The surface this nanobody covers on putative lipocalin-3 1, from the tick Rhipicephalus, is a stretch of beta strands and adjoining loops, where tyrosines and aliphatic side chains lie among lysines and small polar residues.

The target sequence: MAPLRLGIVMMLVVSATAEAHLFKYKELREGCNNTDLKRFWNTTEPIWTHTTAKAPGSDFSCLVDMKINENGSYMIFNRSFYSANTTVKNTLLLKGLVSPGNTFDQPGMLLYHTNGTTYAVENLLYESPDGQCGVFKFSKYPSELRFDLRVKNSSIAKPLDAGCSTFFSETYKYHQRRHHIRSLTVYNLSCQEILQPTKSGC

The starting nanobody: EVQLVESGGGLVQPGRSLTLSCAASGFTVVDYLMGWYRQAPGKQRELVAAIVFDLTFYADSVKGRFTISRDNAKNSIYLQMNSLRPEDTALYYCAAEQFLDDELKTYWGQGTQVTVSS

In silico complex, binder last:
Amino acid sequence: MAPLRLGIVMMLVVSATAEAHLFKYKELREGCNNTDLKRFWNTTEPIWTHTTAKAPGSDFSCLVDMKINENGSYMIFNRSFYSANTTVKNTLLLKGLVSPGNTFDQPGMLLYHTNGTTYAVENLLYESPDGQCGVFKFSKYPSELRFDLRVKNSSIAKPLDAGCSTFFSETYKYHQRRHHIRSLTVYNLSCQEILQPTKSGC
Amino acid sequence: EVQLVESGGGLVQPGRSLTLSCAASGFTVVDYLMGWYRQAPGKQRELVAAIVFDLTFYADSVKGRFTISRDNAKNSIYLQMNSLRPEDTALYYCAAEQFLDDELKTYWGQGTQVTVSS
Repeated sequence: MAPLRLGIVMMLVVSATAEAHLFKYKELREGCNNTDLKRFWNTTEPIWTHTTAKAPGSDFSCLVDMKINENGSYMIFNRSFYSANTTVKNTLLLKGLVSPGNTFDQPGMLLYHTNGTTYAVENLLYESPDGQCGVFKFSKYPSELRFDLRVKNSSIAKPLDAGCSTFFSETYKYHQRRHHIRSLTVYNLSCQEILQPTKSGC
Repeated sequence: EVQLVESGGGLVQPGRSLTLSCAASGFTVVDYLMGWYRQAPGKQRELVAAIVFDLTFYADSVKGRFTISRDNAKNSIYLQMNSLRPEDTALYYCAAEQFLDDELKTYWGQGTQVTVSS
């Protein structure tokens, strides 16, 4: 039999089994039945982080993910953003290993740098019915925790989906004091500039 | 040059406790998804517990009895096994997992035997 995958699947199983450490996600998710990570990423559109709830400091703006490729259970994408209040563009090339579906209760990815070391864990906590937005949990050592409201480019200029907005707000309120996080809108119309190539010989 | 060395196994009576250790060299444990697997005679190797960053996972059969932990200064992971049962008898392996060159690579230790019997 195929062994249970070590990463994302194990975290989702633990969260569903009421371990105290991971149990807090369950209160906000209500069973995760309408989330599908592969469906959310099945797009050629840029995926923006519209609003984030994170600790103060090391701010970013215009965070956008652009899928490059996918193969079976993993995907490759660029994550671009401006550091702090600058126009200094940063781009990370990331590989995401999507958990196998045979044990999945909660979709997630273990993200890796190209050198094979872990970068972060991301869990899709809520996905709108049309798949145009989702609420993600981002976890990175040492102790970086944030929650992102992410929106596909074709929907970014429209009013936010009420389901995504409500879920994000309740997630933020639940974690706010415990983790000293605050809500910050990181997308605006000028962010579209980051999608242009940074260098072209011609 | 990647090495994982398990220790702490042994023969114990049911209801007792053991702590397994895994010392890693050639890489930094915080940069990897780390885990403990076990394999009983005639059975498939199964995941017992895993840790990445500050997130932990446990198989249903050990939940509430086993605790995985990491010590970054010692570049090691541990498995605290409490309330041991005869069905926990197995060869326990430390593992490190990375996704490199478009494939999932798992590095294994040699294993440490845990035997629970009266």

Numbering runs sequentially along each chain, without an antibody scheme. Every structure and change in binding here is computed rather than measured.

The first step puts D54T and F57Y into CDR2, and against the starting design, predicted binding is weaker. Binder Asp54 only grazes target Ser143 beforehand, and binder Phe57 has no steady partner. The variant cannot be placed reliably, so the contacts leave the loss unexplained. The start remains the current lead.

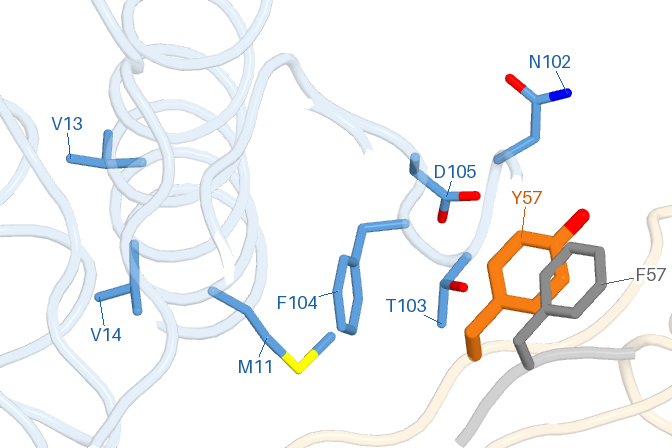
F57Y near target Met11 and Asn102 to Asp105, with the old side chain gray, the new one orange and target residues blue. These views use one predicted model apiece and draw its polar contacts as dashes; only those that persist from model to model count as bonds in the text.

Think of D31R in CDR1 with D101N in CDR3 as a predicted downgrade. Binder Arg31 keeps the backbone hydrogen bonds to target Thr118 but loses the packing on Thr117, which binder Tyr32 picks up as the pose shifts. Binder residue 101 only brushes target Lys95 either way. Removing two acids near a lysine-bearing surface may be unfavorable.

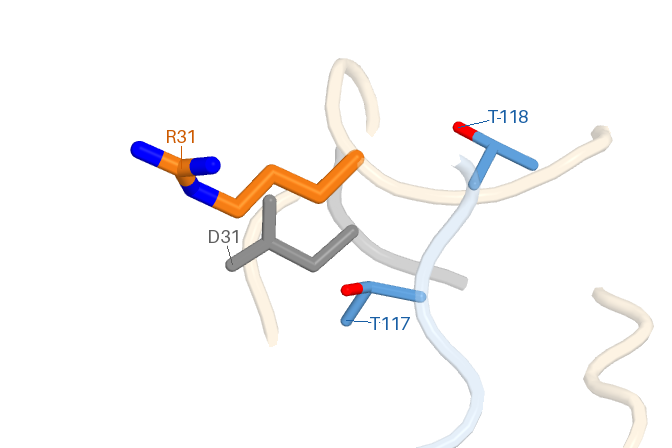
D31R beside target Thr117 and Thr118.

With F53M in CDR2 and L104I in CDR3, the nanobody is expected to bind more readily, and this becomes the current lead. Binder Met53 keeps the ring's contacts with target Thr118, Tyr119, Ala120, Lys140 and Tyr141, giving up Val121. Binder Ile104 holds target Leu97 and adds Arg5. The pose shifts, and binder Asp54 gains a hydrogen bond to the target's Ser143 backbone. A flexible methionine may let CDR2 settle, though either mutation could be responsible.

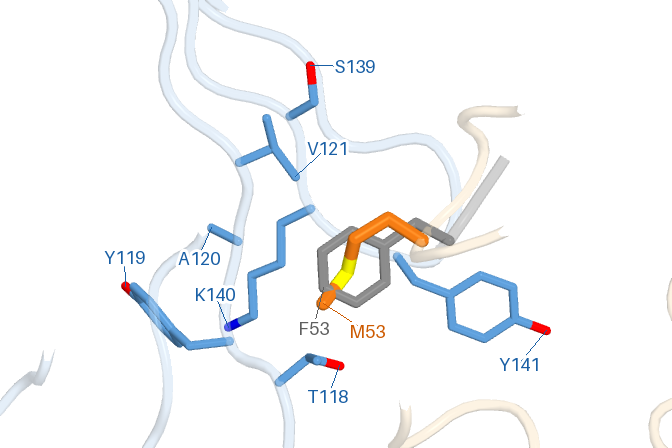
F53M among target Thr118 to Val121 and Ser139 to Tyr141.

V52Q in CDR2 with Q98E and D102I in CDR3, versus the current lead: much weaker in prediction, with no dependable pose. In the lead, binder Val52 rests on target Leu12, Leu110 and Thr118, binder Gln98 on target Gly116, and binder Asp102 on target Tyr74 while forming a salt bridge with Lys95. Making a greasy contact polar and a charged one greasy could both hurt.

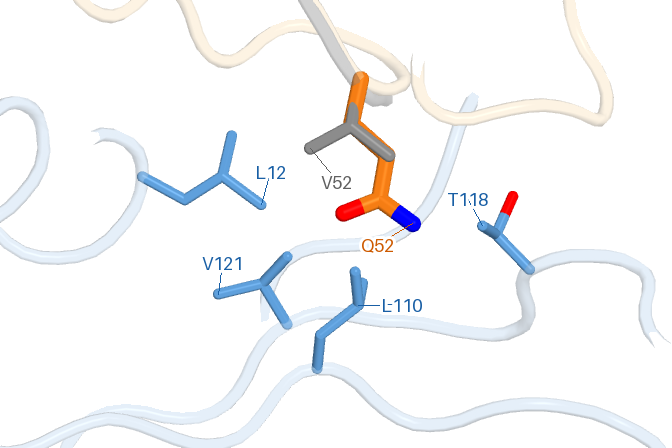
V52Q, laid onto the earlier pose, near target Leu12, Leu110, Thr118 and Val121.

Consider T56Q and F57K, both in CDR2, an upgrade to modelled binding; both are carried forward. These positions give up backbone hydrogen bonds to target Ser15, and the phenylalanine's contact with target Met11 goes too. Binder Lys57 lies instead against target Asn102 and Thr103, a polar loop that plausibly suits it. Binder Gln56 has no consistent partner, but its contribution cannot be separated out.

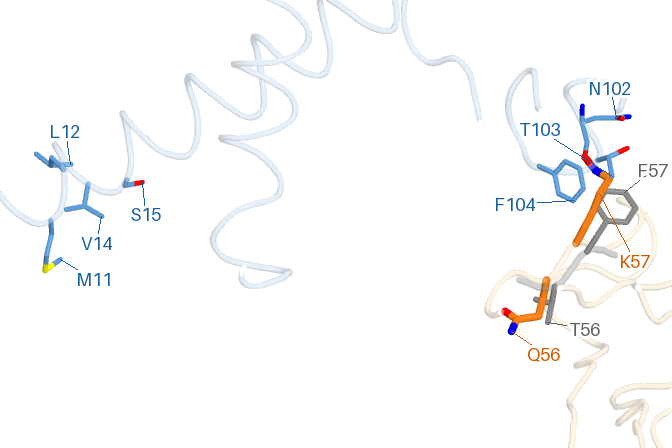
F57K and T56Q with target Met11, Ser15 and Asn102 to Phe104.

Given M53V and D102I, the nanobody is predicted to bind far less readily. Binder Val53 trades target Thr118 and Tyr119 for Val121 and Ser139. Binder Ile102 still touches target Tyr74 but can neither hydrogen-bond to it nor pair with Lys95. Contacts with target Ser143 and Asn115 also disappear, suggesting that both loops sit less well.

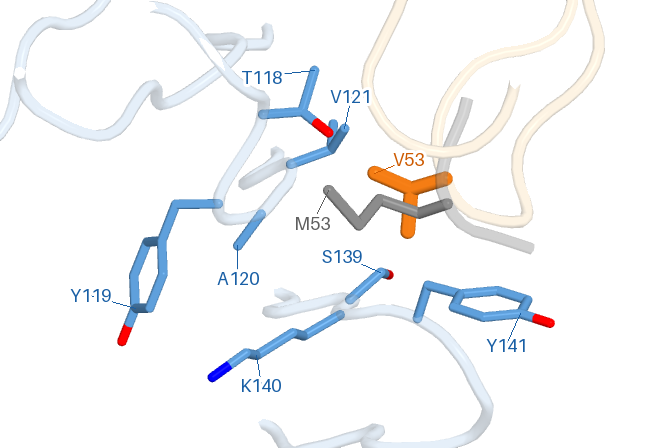
M53V amid target Thr118 to Val121 and Ser139 to Tyr141.

Set against the current lead, Y32S in CDR1 with Q98S and L100R in CDR3 computes as much weaker. Binder Leu100 leans on target Asn115, whereas the arginine finds no stable contact. Binder Tyr32 and Gln98 only skim the target's Asn115 to Thr118 loop, and the serines touch even less. So little lost contact hardly explains the drop; the original residues may help shape the binder's loops.

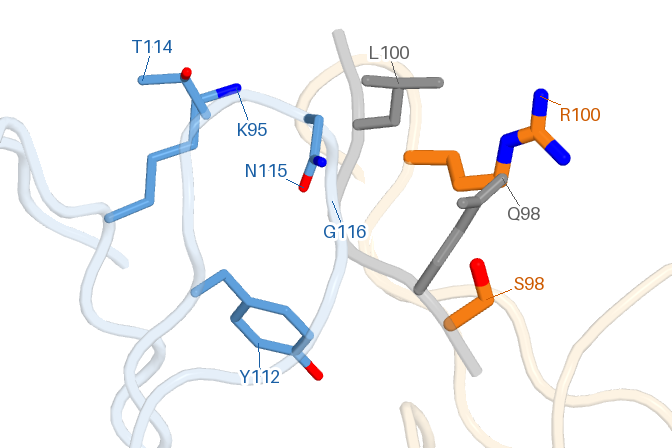
L100R and Q98S near target Lys95, Tyr112 and Thr114 to Gly116.

Think of M53L with D54L as a large downgrade in predicted binding. Binder Leu53 keeps the methionine's partners except target Lys140. Binder Leu54 spreads over target Lys140 to Ser143 but forfeits the hydrogen bond to that backbone, and binder Leu55 leaves target Ser139. Extra hydrophobic contact seems a poor substitute for a polar bond here.

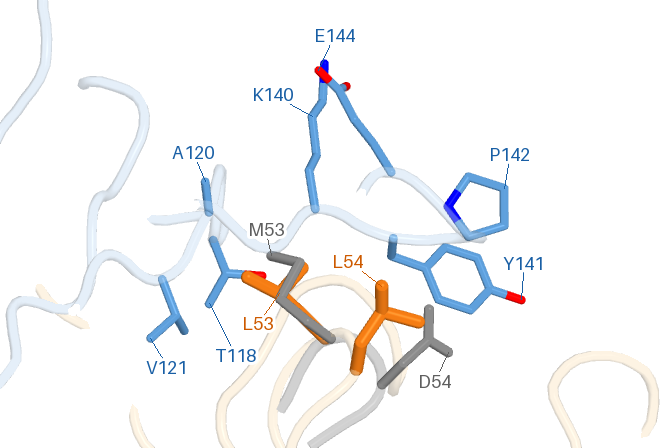
M53L and D54L with target Thr118, Ala120 and Lys140 to Pro142.

Carrying E97Q and D102S in CDR3, the nanobody is expected to bind about as before, and the lead is unchanged. Binder Gln97 stays peripheral, grazing target Leu97 as well as Tyr112. Binder Ser102 keeps the packing and hydrogen bond with target Tyr74 but loses the Lys95 salt bridge. That charge pair looks dispensable, unless the glutamine is compensating.

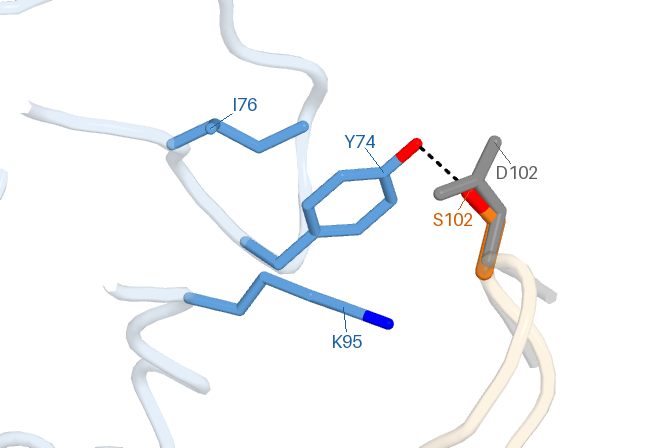
D102S beside target Tyr74, Ile76 and Lys95.

Y32L, F99N and D102E versus the current lead: far weaker, as modelled. Binder residue 32 remains marginal. In CDR3, Asn99 meets target Tyr74, Lys95 and Tyr112 as the phenylalanine does, even adding a hydrogen bond to the lysine, but a small amide probably cannot replace a ring between tyrosines. Binder Glu102 keeps its charge yet loses target Tyr74 and the salt bridge, so length may matter. Several CDR1 and CDR2 contacts also go.

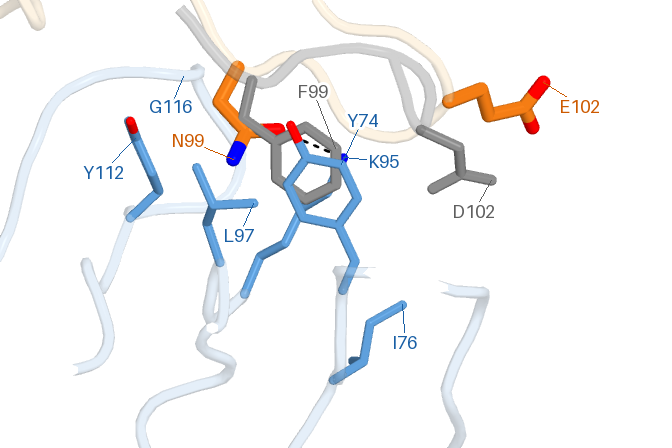
F99N and D102E among target Tyr74, Lys95, Leu97 and Tyr112.

Read F99Y with D102L as a steep predicted downgrade. No trustworthy pose emerges, so only the old contacts can guide us. Leucine cannot make the aspartate's polar bonds to target Tyr74 and Lys95, and an added hydroxyl may not fit where binder Phe99 nestles against those residues and target Tyr112.

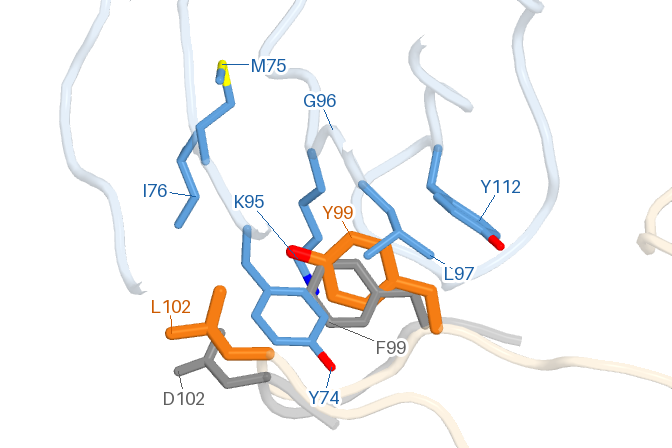
F99Y and D102L near target Tyr74, Ile76, Lys95 and Tyr112.

With L55G in CDR2, plus F99L and D102N, the modelled nanobody binds much less readily. Binder Gly55 abandons the leucine's packing on target Val121 and Ser139. Binder Leu99 keeps the ring's neighbors without its flat face, while binder Asn102 hydrogen-bonds to both target Tyr74 and Lys95. The lost hydrophobic bulk is the likelier cause, though nothing isolates it.

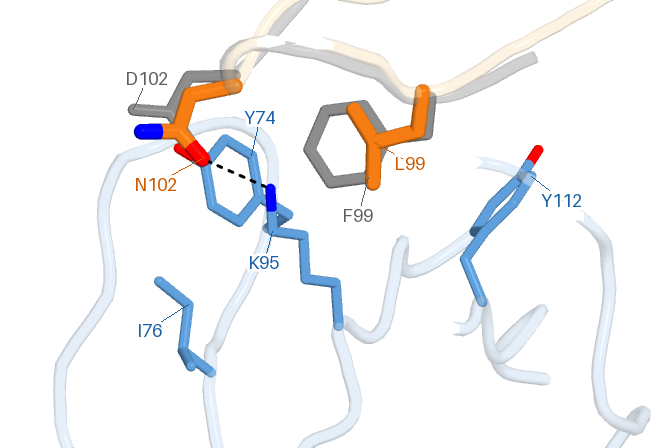
F99L and D102N with target Tyr74, Ile76, Lys95 and Tyr112.

Compared with the current lead, M53A with D102S is predicted to be roughly equivalent, and is not kept. Binder Ala53 touches only target Lys140, and binder Ser102 again holds target Tyr74 without the salt bridge. Meanwhile binder Tyr32 reaches target Thr117, binder Val52 reaches target Val121, and binder Phe99 gains a backbone hydrogen bond with target Lys95. These gains may offset the methionine's lost packing.

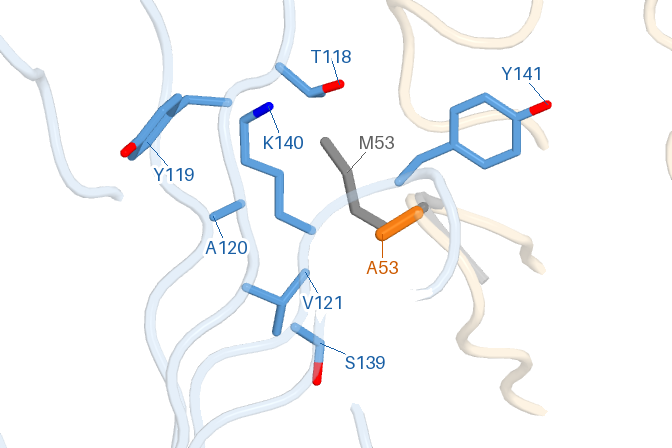
M53A facing target Thr118 to Val121 and Ser139 to Tyr141.

Think of E97D and I104E, both in CDR3, as a major downgrade in computed binding, leaving the pose uncertain. In the lead, binder Glu97 scarcely reaches target Tyr112, while binder Ile104 sits against target Leu97. A carboxylate would be a poor partner for that leucine, although shortening residue 97 could also disturb the loop.

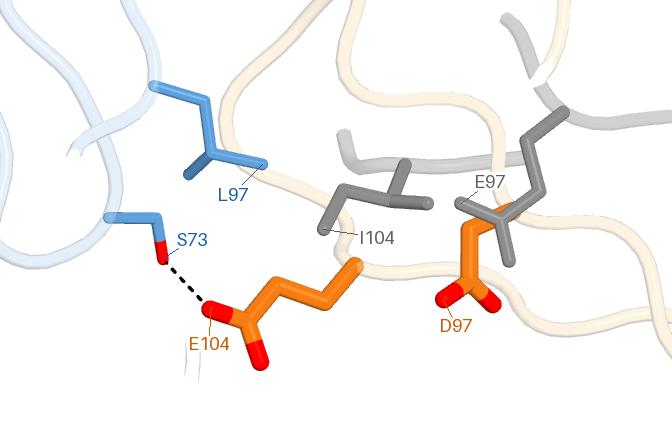
I104E and E97D near target Ser73 and Leu97.

After D31I, V52N and D102I, one in each CDR, the nanobody is expected to bind far less readily and has no reliable placement. In the lead, binder Asp31 engages target Thr117 and Thr118, binder Val52 covers target Phe104 and Leu110, and binder Asp102 bonds to target Tyr74 and Lys95. Each mutation reverses the polarity of a contacting side chain, so any could contribute.

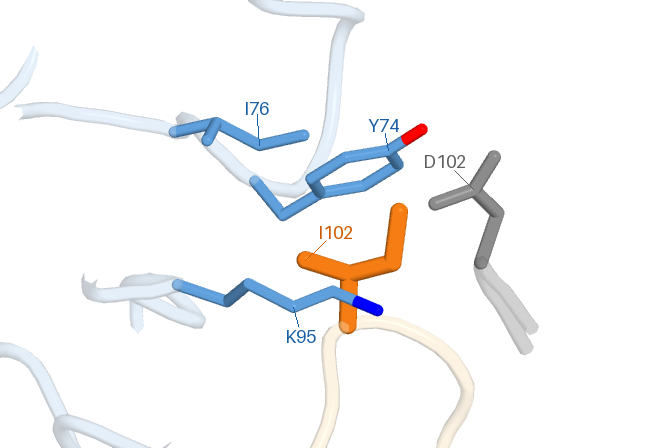
D102I, laid onto the earlier pose, beside target Tyr74, Ile76 and Lys95.

M53F and K57I against the current lead: much weaker by prediction. Restored binder Phe53 regains target Val121, but binder Asp54 loses its bond to target Ser143, and binder Val52 moves from target Leu110 to Val121. Binder Ile57 touches target Thr103 and Phe104, letting go of Asn102. The ring may hold CDR2 out of position, and isoleucine may suit the polar loop less well.

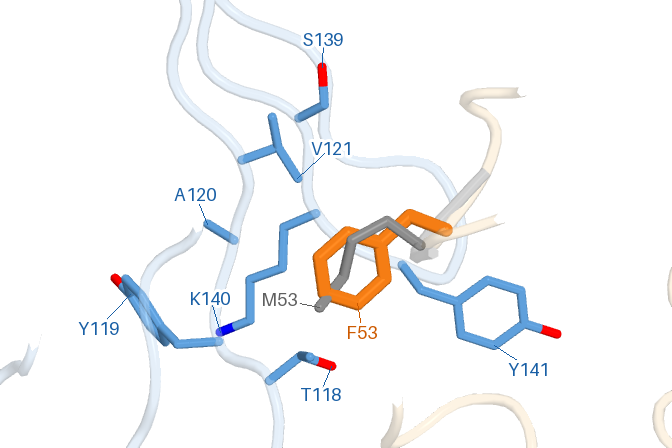
M53F against target Thr118 to Val121 and Ser139 to Tyr141.

Take M53A, E97Q and D102N together as a predicted upgrade, giving a new lead. Binder Ala53 retains only target Lys140, and binder Gln97 brushes target Leu97 and Tyr112. Binder Asn102 still lies on target Tyr74, without that hydrogen bond, and swaps the Lys95 salt bridge for a hydrogen bond. M53A and E97Q each give about level results alongside D102S, so an amide that reaches the lysine may help, but no variant tests it alone.

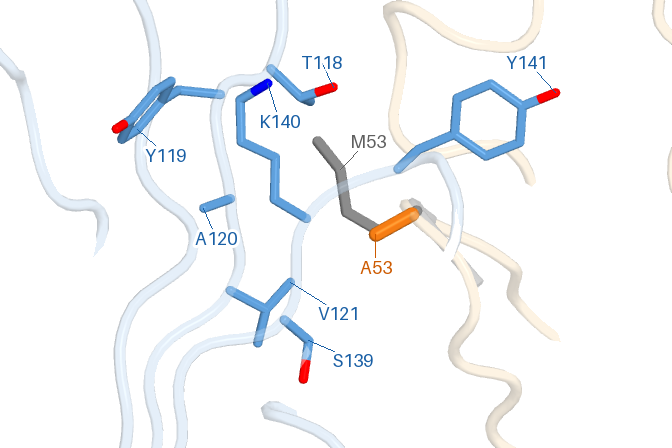
M53A with target Thr118 to Val121 and Ser139 to Tyr141.

This last design is the best overall, with far stronger predicted binding than the start and a confidently modelled interface. It carries F53A, T56Q, F57K, E97Q, D102N and L104I.

Its sequence: EVQLVESGGGLVQPGRSLTLSCAASGFTVVDYLMGWYRQAPGKQRELVAAIVADLQKYADSVKGRFTISRDNAKNSIYLQMNSLRPEDTALYYCAAQQFLDNEIKTYWGQGTQVTVSS

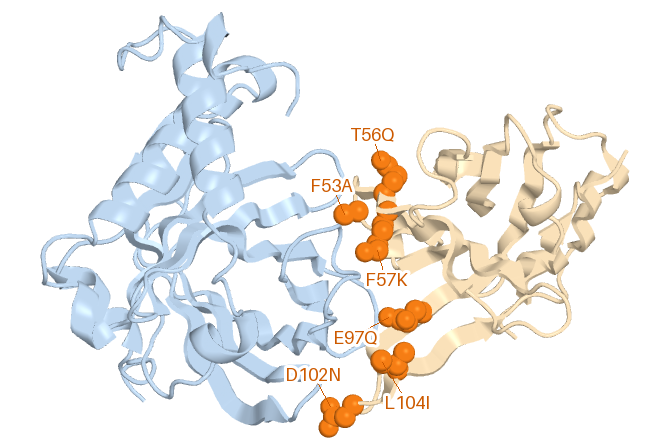
The whole final complex, target pale blue and binder pale orange, with side chains that differ from the start as orange spheres.

The predictions favor hydrophobic anchors bordered by short polar side chains, though every step combines mutations, so single preferences are inferred. In CDR3 they favor Phe99 against target Tyr74, Lys95 and Tyr112, Leu100 on target Asn115, and an aliphatic residue 104 on target Leu97. Binder position 102 wants a compact hydrogen-bonding group, such as asparagine, aspartate or serine, and needs no charge.

In CDR1, Asp31 pairs through its backbone with target Thr118, while binder Val30 and Leu33 cover target Tyr141 and Leu110 respectively. CDR2 does best with hydrophobic Val52 and Leu55, alanine or methionine at 53, Asp54 bonded to the target's Ser143 backbone, and binder Lys57 along the target's Asn102 loop. The predictions argue against polar replacements at binder 52 or 104, stripping the side chain from 55, replacing Phe99, and putting a greasy residue at 54 or 102.